The surface this nanobody covers on the YCII-related domain-containing protein from Flaviaesturariibacter is a helical stretch and the strand beside it, with a few loop residues at the margins. It presents a mix of aromatic, aliphatic and charged side chains.

Target sequence: MFLINLTYRVAPDEVDRHLDAHRVFLERGYADGHFICSGPKAPRTGGIILARGDYDSIMRLIAEDPFYVHSVAEYHLQEFQPTMWAKGFDLTPGPSPGGEG

Starting nanobody: QVQLVESGGGLVQPGGSLRLSCAASRSISDFDLVGWYRQAPGKERESVASHTRRGSPSYADSVKGRFTISRDNAKNTVYLQMNSLKPEDTAVYYCTTLNGRRGSGSWGQGTQVTVSS

Modelled complex:
């Protein structure tokens, strides 16, 4: 699994100009089963995406993000192997975004 | 900071070929992704081809079978071989690199490709 850490390089108003397109990108990542959850940091200095898949697939997804294409954010990937999770949350790699994995 | 310089663009007739080069100021073996994007006038920048460190190349549907991405780690250069060029391939072509572990990504200035009779 991957923790994708976005750090904004631009002011909040420039981030907001690309936010709708970024959300369309996020929706595709959820629909194809790569993204588990995502949200803005507190304070709003960036965002975090929790993802599953192989490293090459995650890099290809990032390359399609409007925040990458327009230089809105920098991306740091941390890979980890989940071995524990809360009941009702299965973070192991799975074939379907809507199924328990 | 990584500097990327694209070259090899120009004017070509339909059905012609061009080879784009992207010279990097640092070793390209450090990048997790290298890629080519293009932007036609009045359109958004779009992915054309990408190559990850360990994976196979990926291509936009509109260029599959005509374009080939490659790299030469010894020369720190990424290439895009463009064959069977069409007028709709007319765009500024950009090279990009990304290192996900270091959080760094870079874009070149672009090279113009014009396909017209």
């Amino acid at each position: 699994m991957f923790l994708i850490n976005l750090t904004y390089r631009v002011a909040p108003d420039e981030v907001d100009r690309h936010l709708d397109a970024h959300r369309v990108f996020l929706e595709r990542g959820y629909a194809d089963g790569h993204f588990i959850c995502s949200g803005p940091k507190a304070p709003r200095t960036g965002g975090i995406i929790l993802a599953r898949g192989d490293y090459d697939s995650i890099m290809r997804l990032i390359a399609e993000d409007p925040f990458y294409v327009h230089s809105v954010a920098e991306y740091h990937l941390q890979e980890f192997q989940p071995t524990m999770w809360a009941k009702g949350f299965d973070l192991t790699p799975g074939p379907s975004p809507g199924g328990e994995g | 900071q990584v500097q990327l310089v694209e070259s090899g663009g120009g004017l070509v007739q339909p059905g012609g070929s061009l080879r784009l080069s992207c010279a990097a100021s640092r070793s390209i073996s450090d990048f997790d992704l290298v890629g080519w994007y293009r932007q036609a006038p009045g359109k958004e920048r779009e992915s054309v081809a990408s190559h990850t460190r360990r994976g196979s190349p990926s291509y936009a549907d509109s260029v599959k079978g005509r374009f080939t991405i490659s790299r030469d780690n010894a020369k720190n250069t990424v290439y895009l071989q463009m064959n069977s060029l069409k007028p709709e391939d007319t765009a500024v072509y950009y090279c990009t690199t990304l290192n996900g572990r270091r959080g760094s990504g870079s874009w070149g200035q672009g090279t113009q490709v014009t396909v017209s009779s």

Numbering runs sequentially along each chain, not by an antibody scheme. All structures, and all verdicts on whether binding improves, come from computation rather than measurement. Each variant is built on and compared with the template, the best design so far. The first template is the starting nanobody, which has no reliably modelled position on the target.

## One substitution in each CDR

With valine in place of the binder's Asp32, serine in place of Pro57 and serine in place of Gly100, computed binding goes down. Neither design docks convincingly, so no contacts can explain the drop.

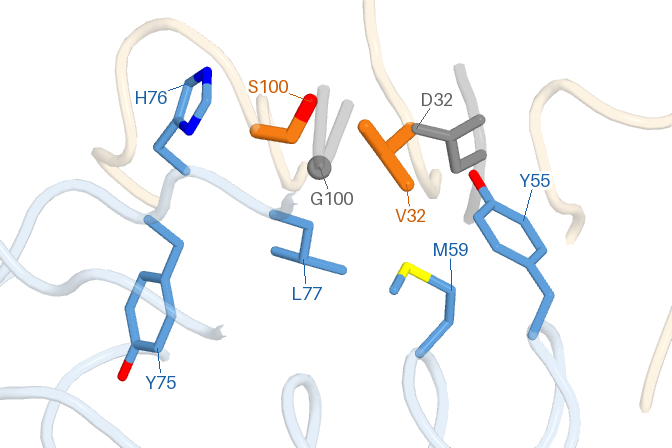
Ser100 and Val32 with target Tyr55, Met59 and Leu77; in close-ups, old side chains are gray, new ones orange and target residues blue. The close-ups each come from a single predicted structure, whose polar contacts are dashed; only those that persist from model to model count as bonds in the text.

## Positions 52, 103 and 104

Tyrosine in place of the binder's Thr52, leucine in place of Gly103 and methionine in place of Ser104 are together predicted to be harmful. All three add hydrophobic bulk, but the nanobody's placement stays uncertain.

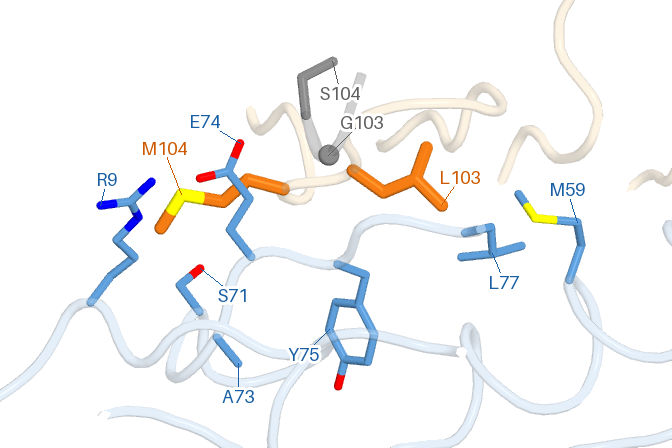
Leu103 and Met104 with target Arg9, Met59, Glu74 and Tyr75.

## Positions 52 and 100

Predicted affinity falls with arginine in place of the binder's Thr52 and tyrosine in place of Gly100. Again there is no dependable complex to interpret, and the starting sequence remains the template.

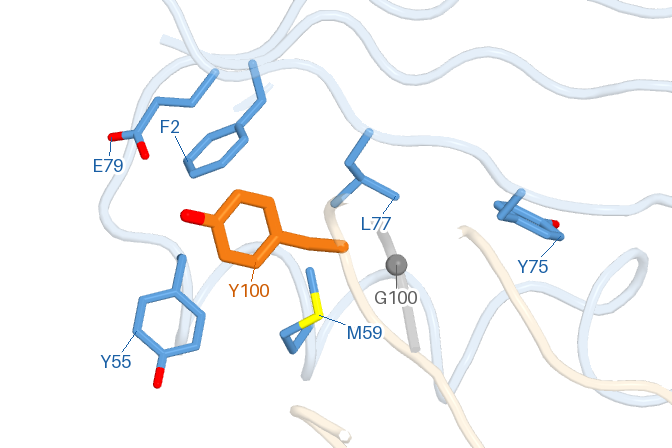
Tyr100 with target Phe2, Tyr55, Leu77 and Glu79.

## Both ends of CDR3

Valine in place of the binder's Thr96, paired with phenylalanine in place of Gly105, is expected to hurt. The loop becomes greasier without finding a clear site, and the cause of the loss is unknown.

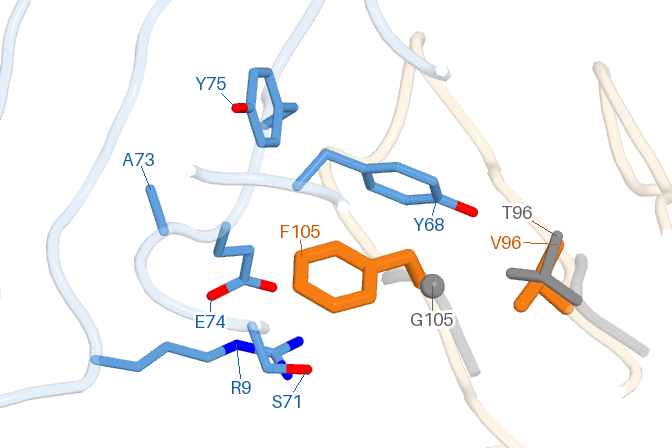
Phe105 and Val96 with target Tyr68, Ser71 and Tyr75.

## Serine and proline in CDR2

Serine in place of the binder's Thr52 and proline in place of Ser56 leave computed binding about level. Proline restricts a backbone, but no defined binding mode emerges and neither substitution is kept.

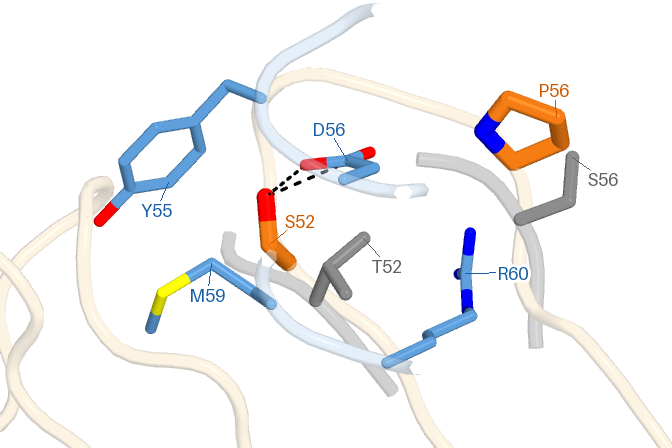
Ser52 and Pro56 with target Asp56, Met59 and Arg60.

## Positions 55 and 104

With threonine in place of the binder's Gly55 and tyrosine in place of Ser104, predicted affinity rises sharply. The nanobody now settles onto the target, with Thr55 resting against target Arg60. Tyr104 has no consistent partner yet.

Replacing a glycine may steady CDR2 while adding surface to meet the helix, but one contact hardly explains so large a gain, and the credit cannot be divided. This variant becomes the template.

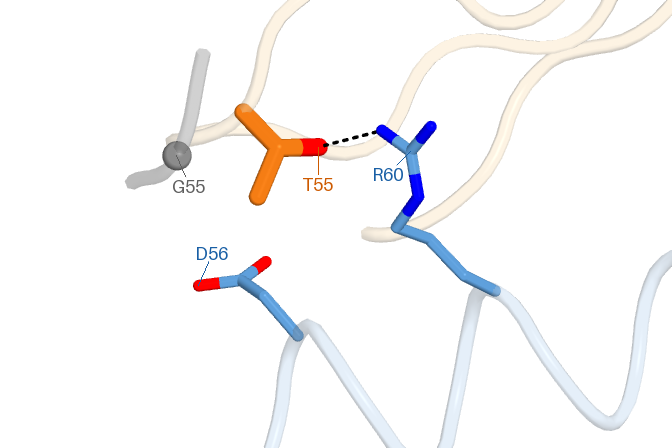
Thr55 with target Asp56 and Arg60.

## Positions 56 and 98

Glycine in place of the binder's Ser56 and tryptophan in place of Leu98 are predicted to be harmless, with no real gain. Position 56 keeps its backbone hydrogen bond to target Arg60. Where leucine touched target Met59 and Tyr68, the larger ring also reaches Ile62, Tyr75 and Leu77 and hydrogen-bonds to the Tyr75 backbone.

Binder Arg54 gains a salt bridge to target Asp54, but binder Leu33 leaves target Ala63 and Tyr68. Gains and losses may cancel, and the template stays.

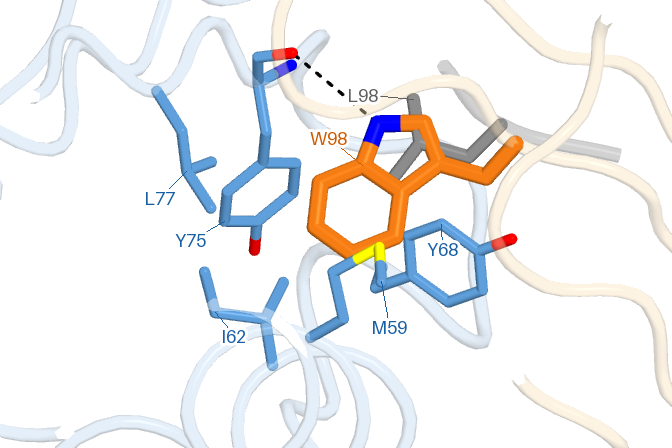
Trp98 with target Met59, Ile62, Tyr68, Tyr75 and Leu77.

## Positions 52 and 105

The modelled interface deteriorates with serine in place of the binder's Thr52 and alanine in place of Gly105. Threonine lay against target Asp56, Met59 and Arg60, whereas serine, a methyl group smaller, only hydrogen-bonds to Asp56. Ala105 adds a backbone hydrogen bond to target Glu74.

Meanwhile, binder Asp32 loses its hold on target Tyr55 and Met59, and its neighbour Phe31 takes over at Tyr55. That CDR1 shift may be the cost, though neither substitution can be singled out.

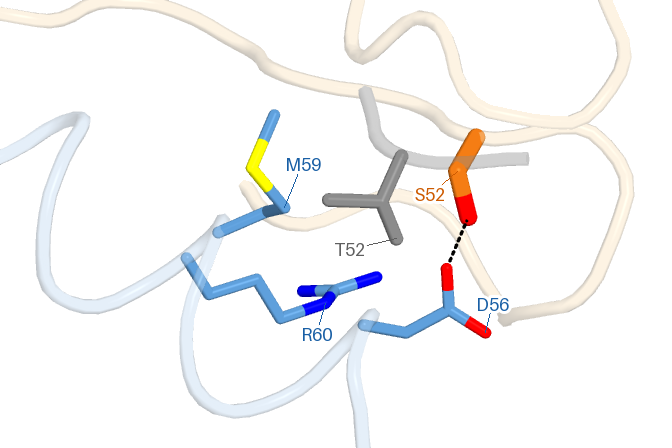
Ser52 with target Asp56, Met59 and Arg60.

## Two isoleucines in CDR3

Isoleucine in place of both Gly100 and Arg101 of the binder sends computed binding steeply down. In the template, Gly100's backbone hydrogen-bonds to target Tyr55 and Leu77. Arg101 lies on Tyr55, makes backbone hydrogen bonds to it and to His76, and forms a salt bridge with target Glu79.

The variant has no trustworthy placement at all. Isoleucine cannot supply the charge, and two branched side chains probably hinder the turn that glycine allows.

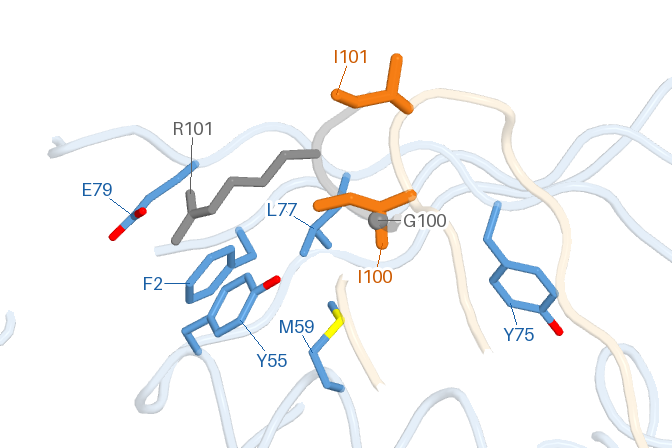
Ile100 and Ile101 with target Tyr55, Leu77 and Glu79.

## Positions 54, 103 and 105

Serine in place of the binder's Arg54, valine in place of Gly103 and alanine in place of Gly105 are together expected to hurt. Gly103 only grazed the target's strand, while valine pairs backbone to backbone with Tyr75 and touches Met59 and Tyr68. Ala105 meets target Tyr68 and hydrogen-bonds through its backbone to Ser71.

In CDR2, however, Ser54 scarcely reaches target Asp56, on which arginine rested, and binder Thr52 leaves target Met59. Losing a positive charge beside an acidic patch may outweigh the CDR3 gains. The template is unchanged.

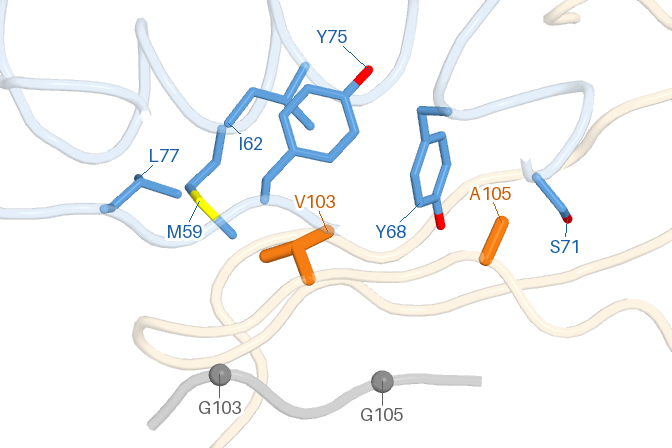
Val103 and Ala105 with target Met59, Tyr68, Ser71 and Tyr75, the old binder laid onto the new pose.

## Positions 98, 103 and 105

The modelled interface improves with tryptophan in place of the binder's Leu98, valine in place of Gly103 and alanine in place of Gly105. Trp98 keeps leucine's contacts with target Met59 and Tyr68, adds Ile62 and Leu77, and hydrogen-bonds to Tyr55. Val103 and Ala105 again make backbone bonds to target Tyr75 and Ser71, and binder Arg101 pairs with the backbone of target Leu77.

CDR3 now runs along the target like an extra strand, a shape valine suits. Unlike the previous variant, this one has both Trp98 and Arg54, so either could explain the difference. Since tryptophan brought no gain alongside Gly56, the combination probably matters. All three substitutions enter the template.

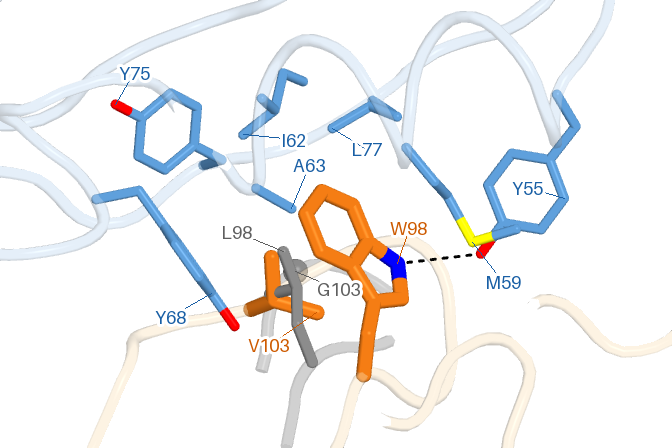
Trp98 and Val103 with target Tyr55, Met59, Ile62, Tyr68, Tyr75 and Leu77.

## Positions 98 and 103

With phenylalanine in place of the binder's Trp98 and glycine in place of Val103, predicted affinity falls a long way. Phenylalanine still sits among target Met59, Ile62 and Tyr68 and touches Tyr75, but it misses Leu77 and has no ring NH to offer Tyr55. Gly103 merely brushes the strand, without the Tyr75 backbone bond. Weakening the hydrophobic anchor and the strand pairing at once plausibly accounts for the loss.

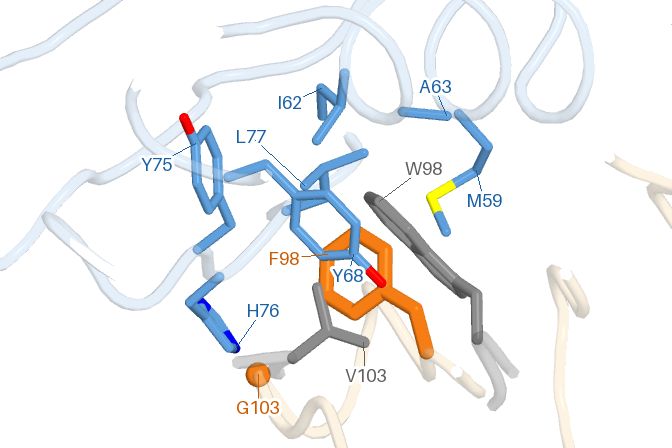
Phe98 and Gly103 with target Met59, Ile62, Tyr68, Tyr75 and Leu77.

## Positions 32, 97 and 103

Glycine in place of the binder's Asp32, methionine in place of Thr97 and tyrosine in place of Val103 are predicted to be very harmful. No credible docking survives. Asp32 had hydrogen-bonded to target Tyr55 and leaned on it and Met59, which glycine has no side chain to do. Thr97 hardly met target Tyr68, and a tyrosine may crowd the spot where Val103 paired with target Tyr75. Any of the three could be responsible.

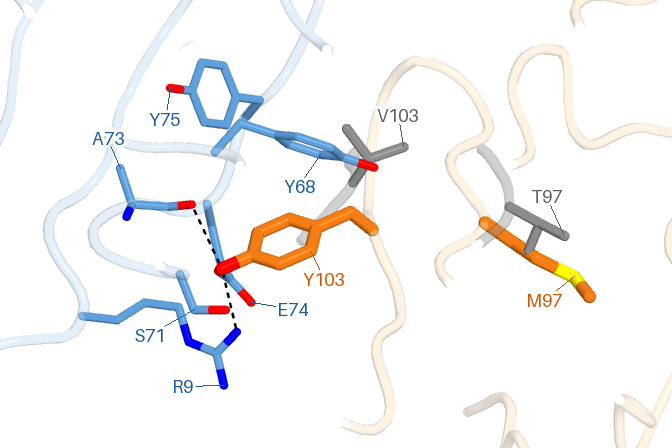
Tyr103 and Met97 with target Tyr68, Glu74 and Tyr75.

## One carbon more at 32 and 103

Computed binding goes far down with glutamate in place of the binder's Asp32 and isoleucine in place of Val103. The local contacts do not explain it: Glu32 keeps aspartate's partners, and Ile103 keeps the Tyr75 backbone bond while adding contact with target Ile62, Tyr68, Tyr75 and Leu77.

The clues lie elsewhere. Binder Trp98 loses its hydrogen bond to target Tyr55, and binder Leu33 and Thr52 lose contacts with the helix. Isoleucine may compete with tryptophan for the same patch, or the longer glutamate may nudge the loops aside.

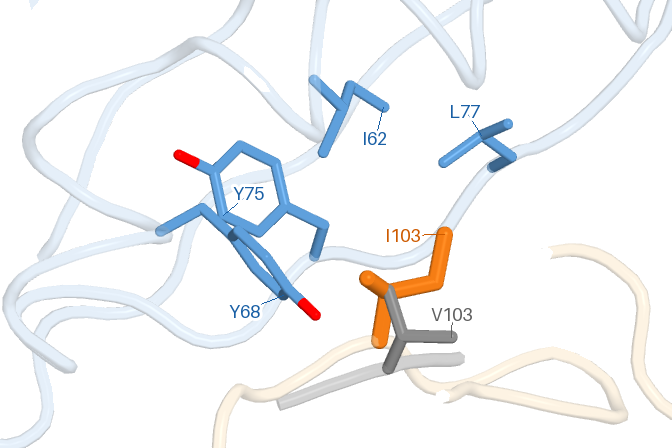
Ile103 with target Ile62, Tyr68, Tyr75 and Leu77.

## Serine and glycine in CDR2

Serine in place of the binder's Thr52 and glycine in place of Ser56 are predicted to be helpful. Ser52 trades threonine's broader contact for a hydrogen bond to target Asp56. Ser56 had no stable partner in this template, while Gly56 bonds through its backbone to target Arg60. Binder Thr55 also gains a hydrogen bond to Asp56.

Smaller residues may let CDR2 line up its polar groups with the helix. Each appeared earlier in variants that brought no gain, so the benefit seems to depend on their pairing or on the remodelled CDR3. Both join the template.

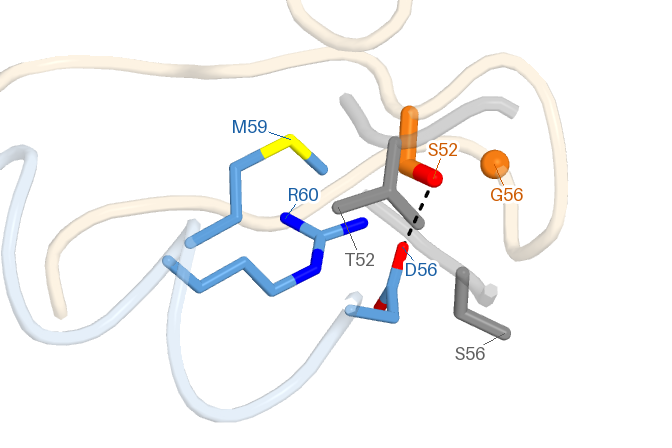
Ser52 and Gly56 with target Asp56, Met59 and Arg60.

## Positions 96 and 104

Predicted affinity falls with aspartate in place of the binder's Thr96 and phenylalanine in place of Tyr104. By now Tyr104 lies against target Arg9, Ser71, Ala73 and Glu74. Phenylalanine keeps that packing but, lacking the hydroxyl, loses the hydrogen bond to the Ser71 backbone.

Asp96 gains packing and a hydrogen bond with target Tyr68, which threonine only skimmed, yet partly burying a charge can be costly. Either substitution could explain the result, and neither is kept.

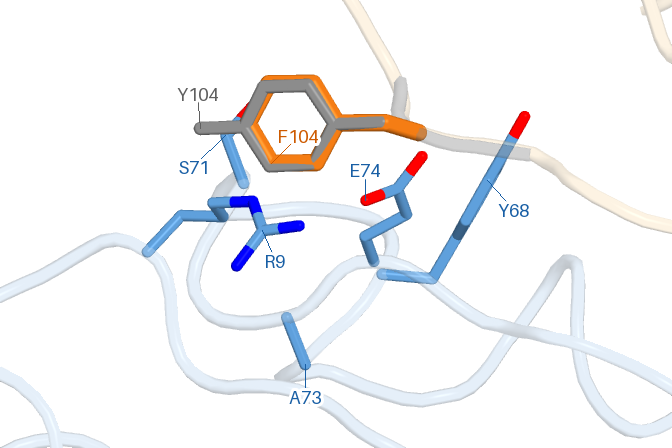
Phe104 with target Arg9, Ser71, Ala73 and Glu74.

## What this target wants

The best design overall carries Ser52, Thr55, Gly56, Trp98, Val103, Tyr104 and Ala105. Its predicted binding is far better than the start's, and its interface is modelled with confidence.

Best design: QVQLVESGGGLVQPGGSLRLSCAASRSISDFDLVGWYRQAPGKERESVASHSRRTGPSYADSVKGRFTISRDNAKNTVYLQMNSLKPEDTAVYYCTTWNGRRVYASWGQGTQVTVSS

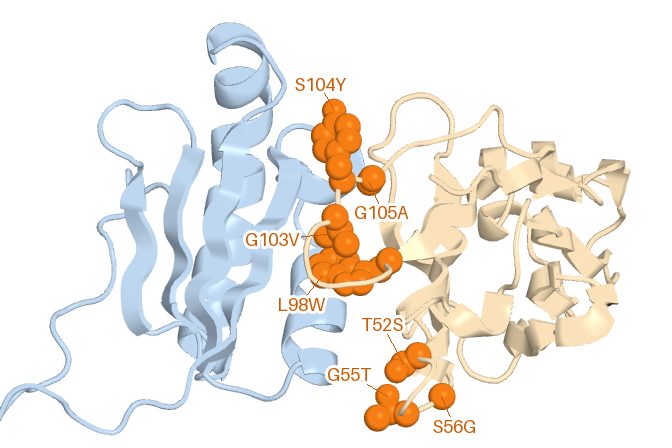
The whole final complex, with the target pale blue, the binder pale orange and the side chains that differ from the start as orange spheres.

Most substitutions were tested in groups, so the predictions favor a combination. At its centre is a large aromatic with a hydrogen-bond donor, binder Trp98, covering target Met59, Ile62, Tyr68 and Leu77 and bonding to Tyr55. Binder Asp32 holds Tyr55 too, with Leu33 on the helix beside it.

Along the target's strand, the predictions favor glycine at binder position 100, arginine at 101 to meet Glu79, and a compact valine at 103 paired with Tyr75. Binder Tyr104 and the small Ala105 both bond to target Ser71, while framework Tyr37, Arg45 and Trp107 surround target Val69. Facing target Asp56 and Arg60, CDR2 does best with small hydrogen-bonding residues at 52, 55 and 56, plus Arg54 for a salt bridge to target Asp54.

The predictions disfavor variants that replace binder Asp32, Arg54 or the Gly100–Arg101 pair, go larger than valine at 103, or swap Trp98 or Tyr104 for phenylalanine. Extra contacts alone are a poor guide here: what the models favor is a CDR3 that fills the hydrophobic patch while keeping its hydrogen bonds in place.